# Reading a minibinder interface through its mutants

The target is the hydrolase of X-linked nucleoside diphosphate N terminal, from Halobacteria.

Target sequence, possibly one domain of the protein: MDRGLQRRREEAAGRGIAILELLDELRVIAQNGIEYSDGPQNAYDRQRYERVLELVTDYYGRALDAPPTAVRESLRGEVGHVSAKVGAVGAVFDDEGNVLTMERAESGQWALPGGYVDPNESAEEAVVREIREETGLDVEPVELVDVYSLAPGEEGNPHSIVNVVYRCRVRGGELRLSHEGTDLTHRDPKRLPAEAWHEQNRRYALDAAPSAGSDDPRR

Starting binder sequence: MTELEKLTVRIAEEVLVRQLELLRNGGYVAEAALNRLVDFVLKYADHFKPESVETAKVIRKLLEAR

Predicted starting complex, target first:
Amino acid sequence: MDRGLQRRREEAAGRGIAILELLDELRVIAQNGIEYSDGPQNAYDRQRYERVLELVTDYYGRALDAPPTAVRESLRGEVGHVSAKVGAVGAVFDDEGNVLTMERAESGQWALPGGYVDPNESAEEAVVREIREETGLDVEPVELVDVYSLAPGEEGNPHSIVNVVYRCRVRGGELRLSHEGTDLTHRDPKRLPAEAWHEQNRRYALDAAPSAGSDDPRR
Amino acid sequence: MTELEKLTVRIAEEVLVRQLELLRNGGYVAEAALNRLVDFVLKYADHFKPESVETAKVIRKLLEAR
Repeated sequence: MDRGLQRRREEAAGRGIAILELLDELRVIAQNGIEYSDGPQNAYDRQRYERVLELVTDYYGRALDAPPTAVRESLRGEVGHVSAKVGAVGAVFDDEGNVLTMERAESGQWALPGGYVDPNESAEEAVVREIREETGLDVEPVELVDVYSLAPGEEGNPHSIVNVVYRCRVRGGELRLSHEGTDLTHRDPKRLPAEAWHEQNRRYALDAAPSAGSDDPRR
Repeated sequence: MTELEKLTVRIAEEVLVRQLELLRNGGYVAEAALNRLVDFVLKYADHFKPESVETAKVIRKLLEAR
């Protein structure tokens, strides 16, 4: 569904370059650059990224004046509107009912693989991408477990975070450690203490668990 | 291309140069977003300056080496 809307946006902007897609990629790059340029030694980099965001924001404003009403309203809802960040999280169980977890280097706490949904992908696409990037596994989402709201955290976002949690089935790939974690292992979510989990990840794992005794990951 | 499209392309070319500088200097880059920008530039190469397309290719190689 989100891919169909993206294609219609590209078609409504005319033939040739998909300008709304380009603007979204530039915005993501600039916003990440601003978030990671804190500190006196990085003042030059921060100023550069803030300038890029100003330019992208200016061009979004011009695009709102130019596109047909439906496209303009959709773009306006994205640009300048403050909303919750959306994350996608994947629960991957082994045959023993243990869930794939990643130890976060920063905190030593355990999380399911996942990350924020990028502007031009669906939550299902995001969870597949994030699991591949973080664990090396190729997965298929097989069940939407639930949607969870989180209060604003210390990461500087004043709005709630919305996490979409999927139970996923392995389709291929080889498990490998990424730079984001210090360990990857399957763990029994009932035995790992609650304080060892990052944020609400214990709840995600427990809610995603298949029925006791089930060996079929297709459920 | 419209004037908006031309200006957006010019901004993207500036962003590519700055992202390459960050990669070479060990600065932070959002790798997934940068890879998608590179994919976009290569897909629409005829709309970008040839040197910008080459910059995108260099960025791709640097990201693959990480």

All the structures and binding outcomes described here come from computation, and none has been measured.

## 1. Y44N

The first mutant, with Y44N in a binder loop, is predicted to bind about as well as the starting design. The tyrosine lies against target G16, I17 and A18, whereas the smaller asparagine only grazes I17. Losing the ring costs so little that its contacts probably contribute little in this setting. The starting design remains the parent sequence, on which the next mutant is built.

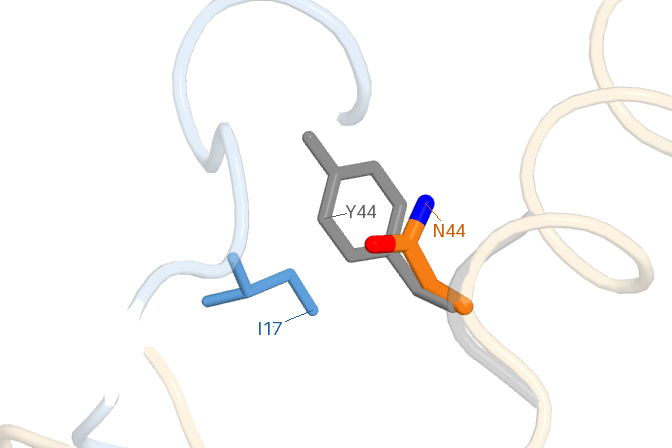
Y44N beside target I17, with the old binder superimposed on the new pose, the old side chain in gray, the new one in orange and the target in blue. Here and below, any dashes link polar atoms that lie close in one sampled model; the text follows the consensus of the predictions, so the two can differ.

## 2. H47W

The loop replacement H47W comes out ahead in the prediction. Histidine contacts only target I17, while tryptophan spreads across target R15, A18 and I19. Other contacts rearrange as well: binder M1 and E5 both reach target R15, with E5 forming a salt bridge. Binder E5 and F40 leave target I17, and F40 also leaves target E21.

The broad indole ring plausibly covers this largely nonpolar patch better than histidine can, and the new salt bridge may add to the gain. H47W joins the parent sequence.

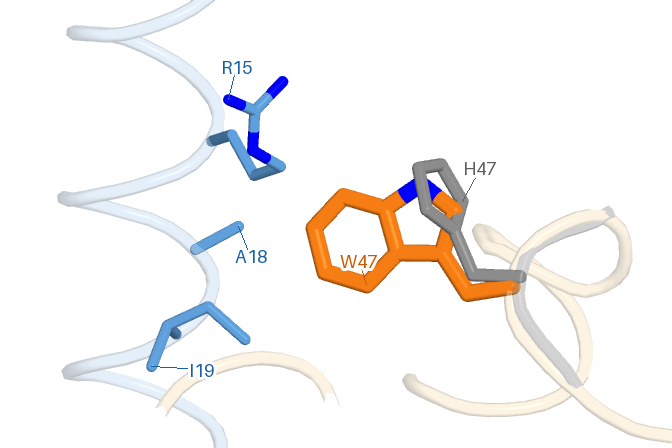
H47W with target R15, A18 and I19, the old binder overlaid on the new pose.

## 3. Q19D and A30Q

Combining Q19D in the binder's first helix with A30Q in the following loop gives weaker predicted binding. Both positions keep their partners: D19 still hydrogen-bonds to target Y49, and Q30 still rests against target N32. Elsewhere, binder I11 gains target L26, while binder L7 loses target L55 and binder Y28 loses target N32.

These small shifts do not clearly explain the decline, and neither replacement can be blamed alone. The parent sequence is unchanged.

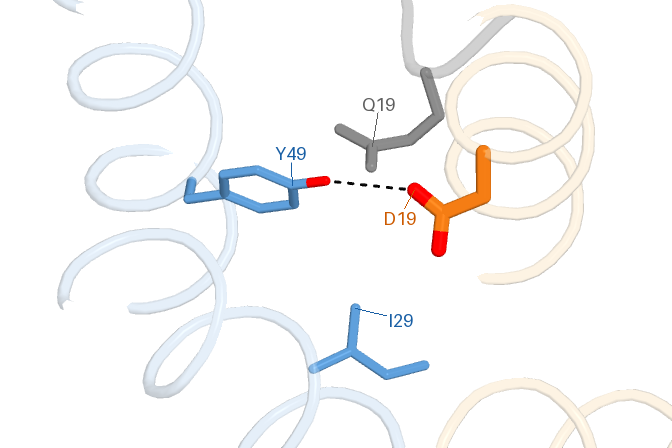
Q19D with target I29 and Y49.

## 4. T8L

With T8L in the first helix, the mutant falls far behind in the prediction. In the parent sequence, T8 sits against target L22 and L23. The mutant cannot be placed reliably on the target, so it offers no contacts to compare.

Leucine might seem a natural partner for two leucines, but it is larger than threonine, and a likely reading is that the site lacks room for it. T8 stays.

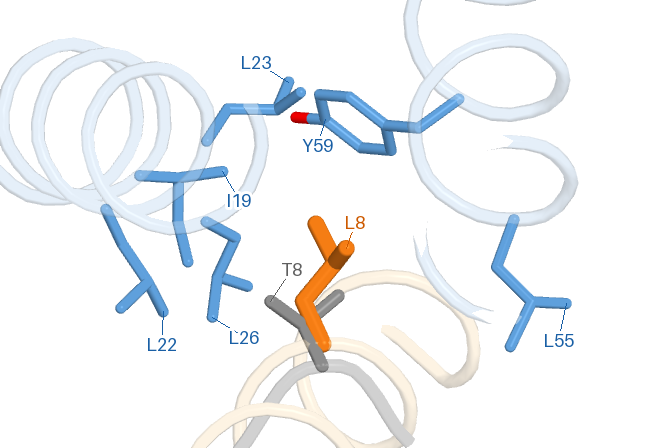
T8L among target I19, L22, L23, L26, L55 and Y59.

## 5. E14R

The E14R mutant, also altered in the first helix, is predicted to bind more weakly. Glutamate only skims target R51, arginine only skims target L55, and binder L7 loses its contact with that leucine.

Such marginal contacts explain little. Charges act at a distance, however, so turning a negative side chain positive near target R51 may be unfavorable. The replacement is dropped.

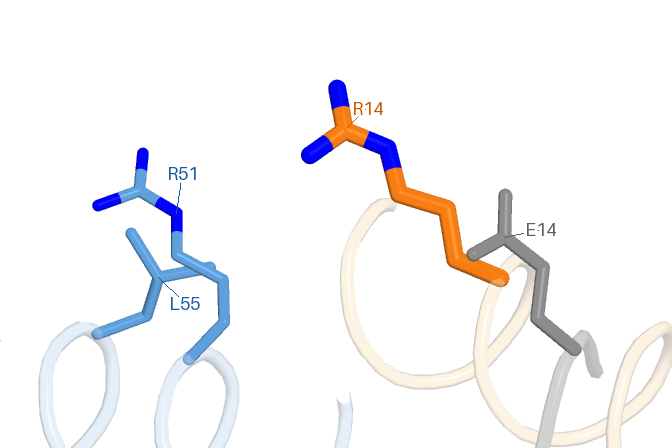
E14R near target R51 and L55.

## 6. L4W and F48K

Predicted binding is much weaker when L4W in the first helix is paired with the loop replacement F48K. Beforehand, binder L4 leans on target Y59 and binder F48 just reaches target L22. Afterward, the model finds no dependable arrangement of the complex.

Tryptophan could crowd the interface, or lysine could disturb nonpolar packing that supports the binder's fold. This mutant cannot separate those possibilities, and neither replacement is kept.

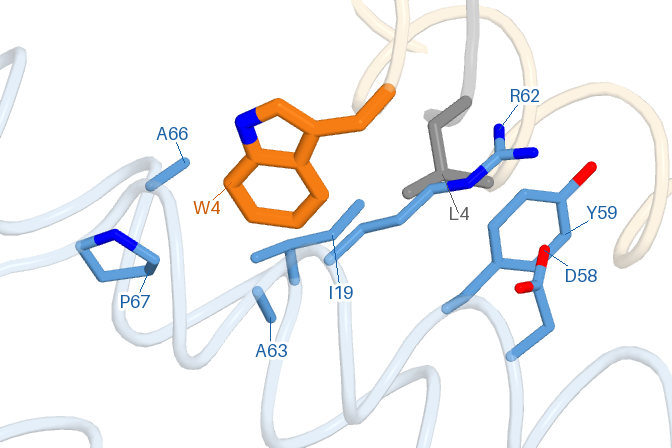
L4W and its target surroundings, including I19, Y59, R62 and A63.

## 7. Y28L and W47Y

Two loop replacements, Y28L and W47Y, together come out behind the parent sequence in the prediction. Binder Y28 spans target N32, G33 and Y36, of which leucine keeps only Y36. Binder Y47 meets target G16 and I17 instead of R15, A18 and I19.

Binder M1 and E5 also lose target R15, salt bridge included, while binder F40 regains target I17 and E21 and binder Y44 regains I17. This resembles the starting arrangement, suggesting that tryptophan supports the newer one, though either replacement could cause the decline. Y28 and W47 are retained.

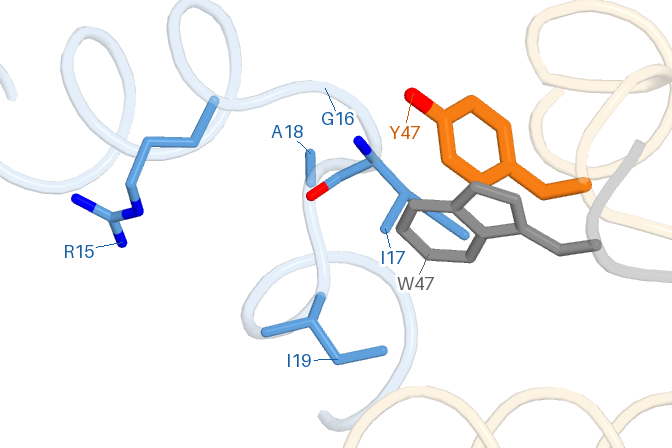
W47Y alongside the target stretch from R15 to I19.

## 8. E5D and Y28N

A mutant carrying E5D in the first helix and Y28N in the loop is predicted to bind more weakly. The shorter aspartate keeps target I19 and hydrogen-bonds to target Y59, but gives up the salt bridge to target R15. Binder N28 hydrogen-bonds to target N32 and still touches Y36, but no longer covers G33. Binder M1 loses target R15, and target I29 gains binder Q19 while losing binder A33.

The new hydrogen bonds apparently fail to repay the lost salt bridge and ring contacts, although each replacement's share is unknown. Neither is carried forward.

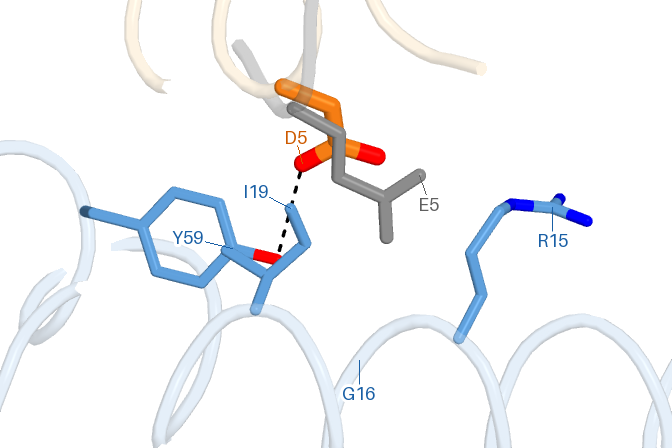
E5D with target R15, G16, I19 and Y59.

## 9. A30D

The loop replacement A30D leaves predicted binding essentially unchanged. Alanine's simple contact with target N32 becomes a hydrogen bond, and binder L7 slips off target L55. An aspartate must shed some water to make such a bond, which may cancel the benefit. The parent sequence stays as it is.

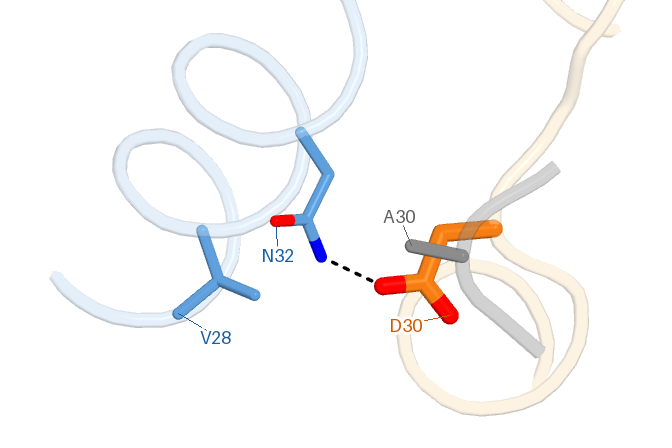
A30D next to target V28 and N32.

## 10. R18M

With R18M in the first helix, the binder is predicted to bind more tightly. Arginine forms a salt bridge with target D45 but also holds its positive charge close to target R48. Methionine instead lies along target R48 and Y49. Binder E21 now forms a salt bridge with target R48, binder V15 reaches target V52, and binder L22 reaches target Y49. Binder L7 and A33 lose target L55 and I29, respectively.

Removing the repulsion and adding a flexible nonpolar chain seems to outweigh the lost pairing with D45. A salt bridge has to be judged together with its neighbors. R18M enters the parent sequence.

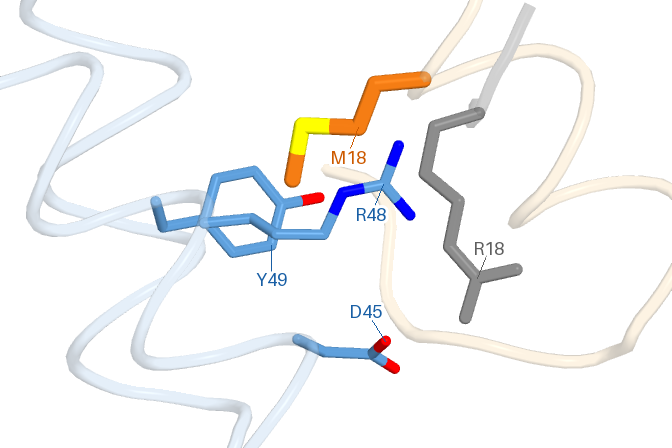
R18M with target D45, R48 and Y49.

## 11. M1T and M18E

M1T at the binder's N terminus, together with M18E in the first helix, comes out far behind in the prediction. Binder M1 touches target R15, whereas threonine finds no stable partner. Binder E18 stays against target R48 but loses Y49.

Glutamate might be expected to suit R48, yet no salt bridge appears, and target D45 may repel it. This mixed-charge patch may favor a neutral side chain over either charge, but M1T could also contribute to the loss. Both methionines stay.

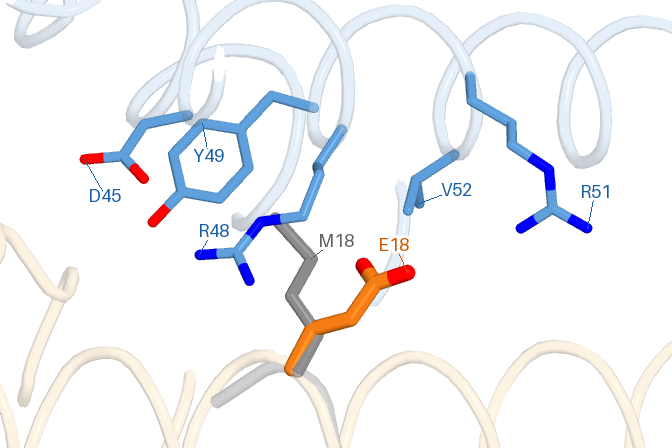
M18E among target D45, R48, Y49, R51 and V52.

## 12. L22F

The first-helix replacement L22F finishes level with the parent sequence in the prediction. Leucine contacts target D45 and Y49, and phenylalanine keeps both while adding target R48. Leucine may already provide most of the useful coverage here, so the wider contact earns nothing evident. The binder keeps L22.

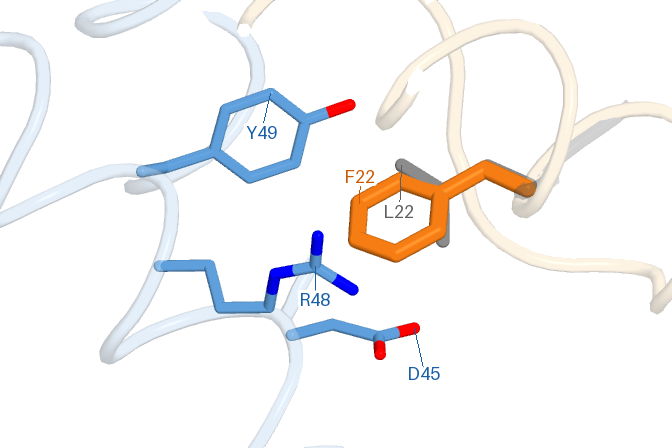
Binder L22F with target D45, R48 and Y49.

## 13. A12D and Y28L

Pairing A12D in the first helix with Y28L in the loop weakens predicted binding greatly. In the parent sequence, A12 nestles against target L22 and L26. Binder Y28 covers target N32, G33 and Y36 and makes a backbone hydrogen bond to target Y49. The mutant's placement is too uncertain for its contacts to be read.

Burying a charge against two leucines is a plausible cause. Y28L also appears in mutant 7 with a milder decline, but neither replacement is tested alone. Both are discarded.

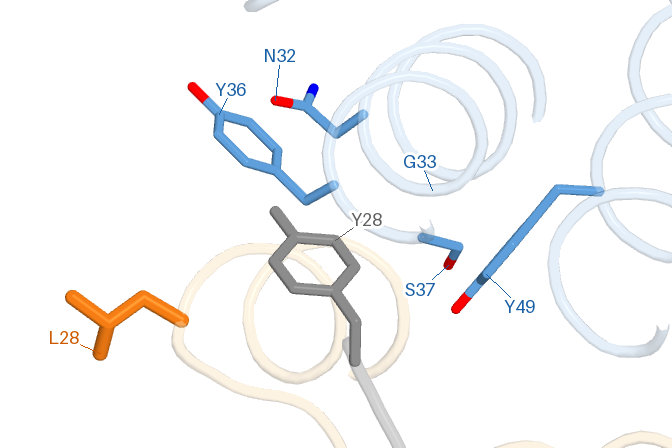
Y28L with target N32, G33, Y36, S37 and Y49, the mutant superimposed on the earlier design's pose.

## 14. F40L

In the binder's second helix, F40L makes no appreciable difference to the prediction. Phenylalanine touches target A18 and L22, while leucine touches target E21 and L22. A nonpolar side chain against target L22 appears sufficient, with or without a ring. F40 remains in the parent sequence.

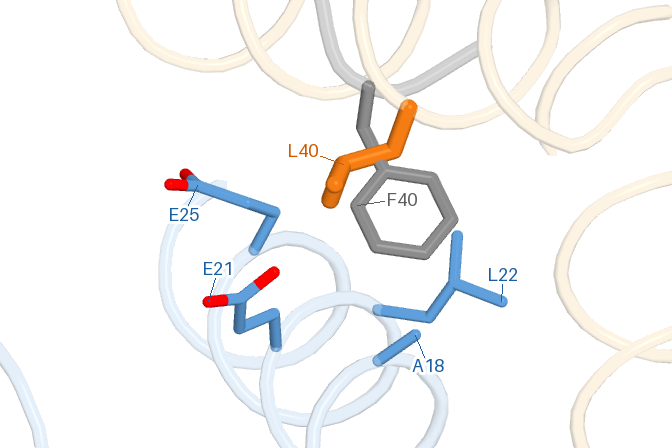
F40L facing target A18, E21, L22 and E25.

## 15. Q19M

The Q19M mutant is predicted to bind about as tightly as the parent sequence. This first-helix position trades its hydrogen bond to target Y49 for nonpolar contact with target I29 and Y49, and binder L4 gains target A63. The exchange looks roughly even, suggesting that this hydrogen bond is replaceable. Q19 is kept.

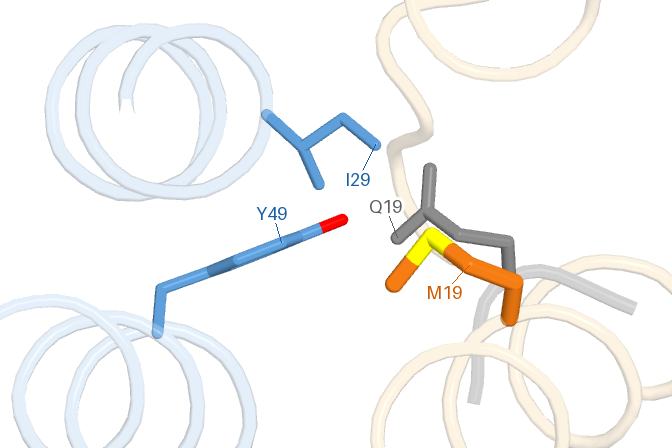
Q19M with target I29 and Y49.

## 16. I11V and A30D

Together, I11V in the first helix and A30D in the loop come out ahead in the prediction. Isoleucine contacts target L26 and L55, whereas the smaller valine contacts L55 and Y59. Binder D30 both touches and hydrogen-bonds to target N32, and binder A33 loses target V28.

A30D alone is neutral in mutant 9, which hints that valine fits better or that the two work together. That comparison uses an earlier parent sequence, so the credit remains uncertain. Both replacements are kept.

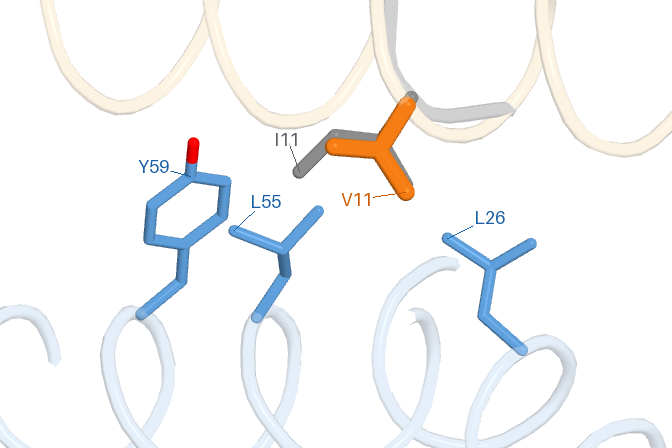
I11V with target L26, L55 and Y59.

## The resulting design

Mutant 16 is the best design overall. It carries I11V, R18M, A30D and H47W, has a confidently modelled interface, and is predicted to bind far more tightly than the start.

Final binder sequence: MTELEKLTVRVAEEVLVMQLELLRNGGYVDEAALNRLVDFVLKYADWFKPESVETAKVIRKLLEAR

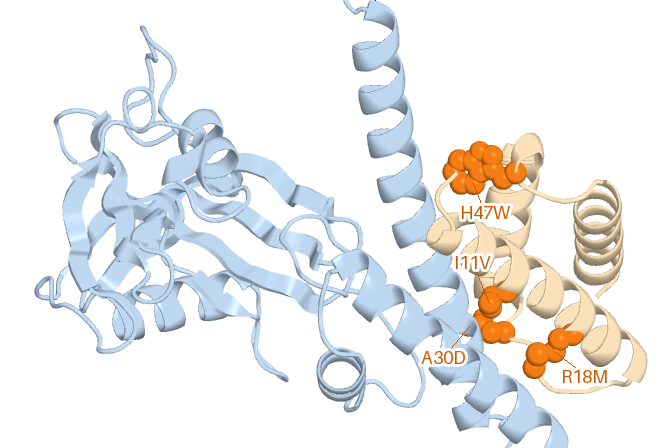
The whole final complex, with the target in pale blue, the binder in pale orange and the side chains that differ from the start as orange spheres.

## What this target wants from a binder

The predictions favor a closely fitted, mostly nonpolar helix face. Binder L4, T8, V11, A12 and V15 cover target I19, L22, L23, L26, I29, V52, L55 and Y59, with compact side chains at positions 8 and 12. The second helix adds L37, phenylalanine or leucine at 40, and a salt bridge from R36 to target E25.

At one end of this face, the favored designs place tryptophan at 47 against target R15, A18 and I19, and glutamate at 5 within reach of R15. At the other, they set neutral methionine at 18 against target R48 and Y49, pair binder E21 with R48, and keep tyrosine at 28 over target N32, G33 and Y36. Binder positions 19, 22, 30 and 44 each tolerate at least one alternative.

The predictions argue against extra bulk at binder position 8 and positive charge at 14 or 18. With less certainty, because the evidence comes from paired replacements, they also discourage tryptophan at 4, an acid at 12 or 18, lysine at 48, and smaller side chains at 1, 5, 28 or 47.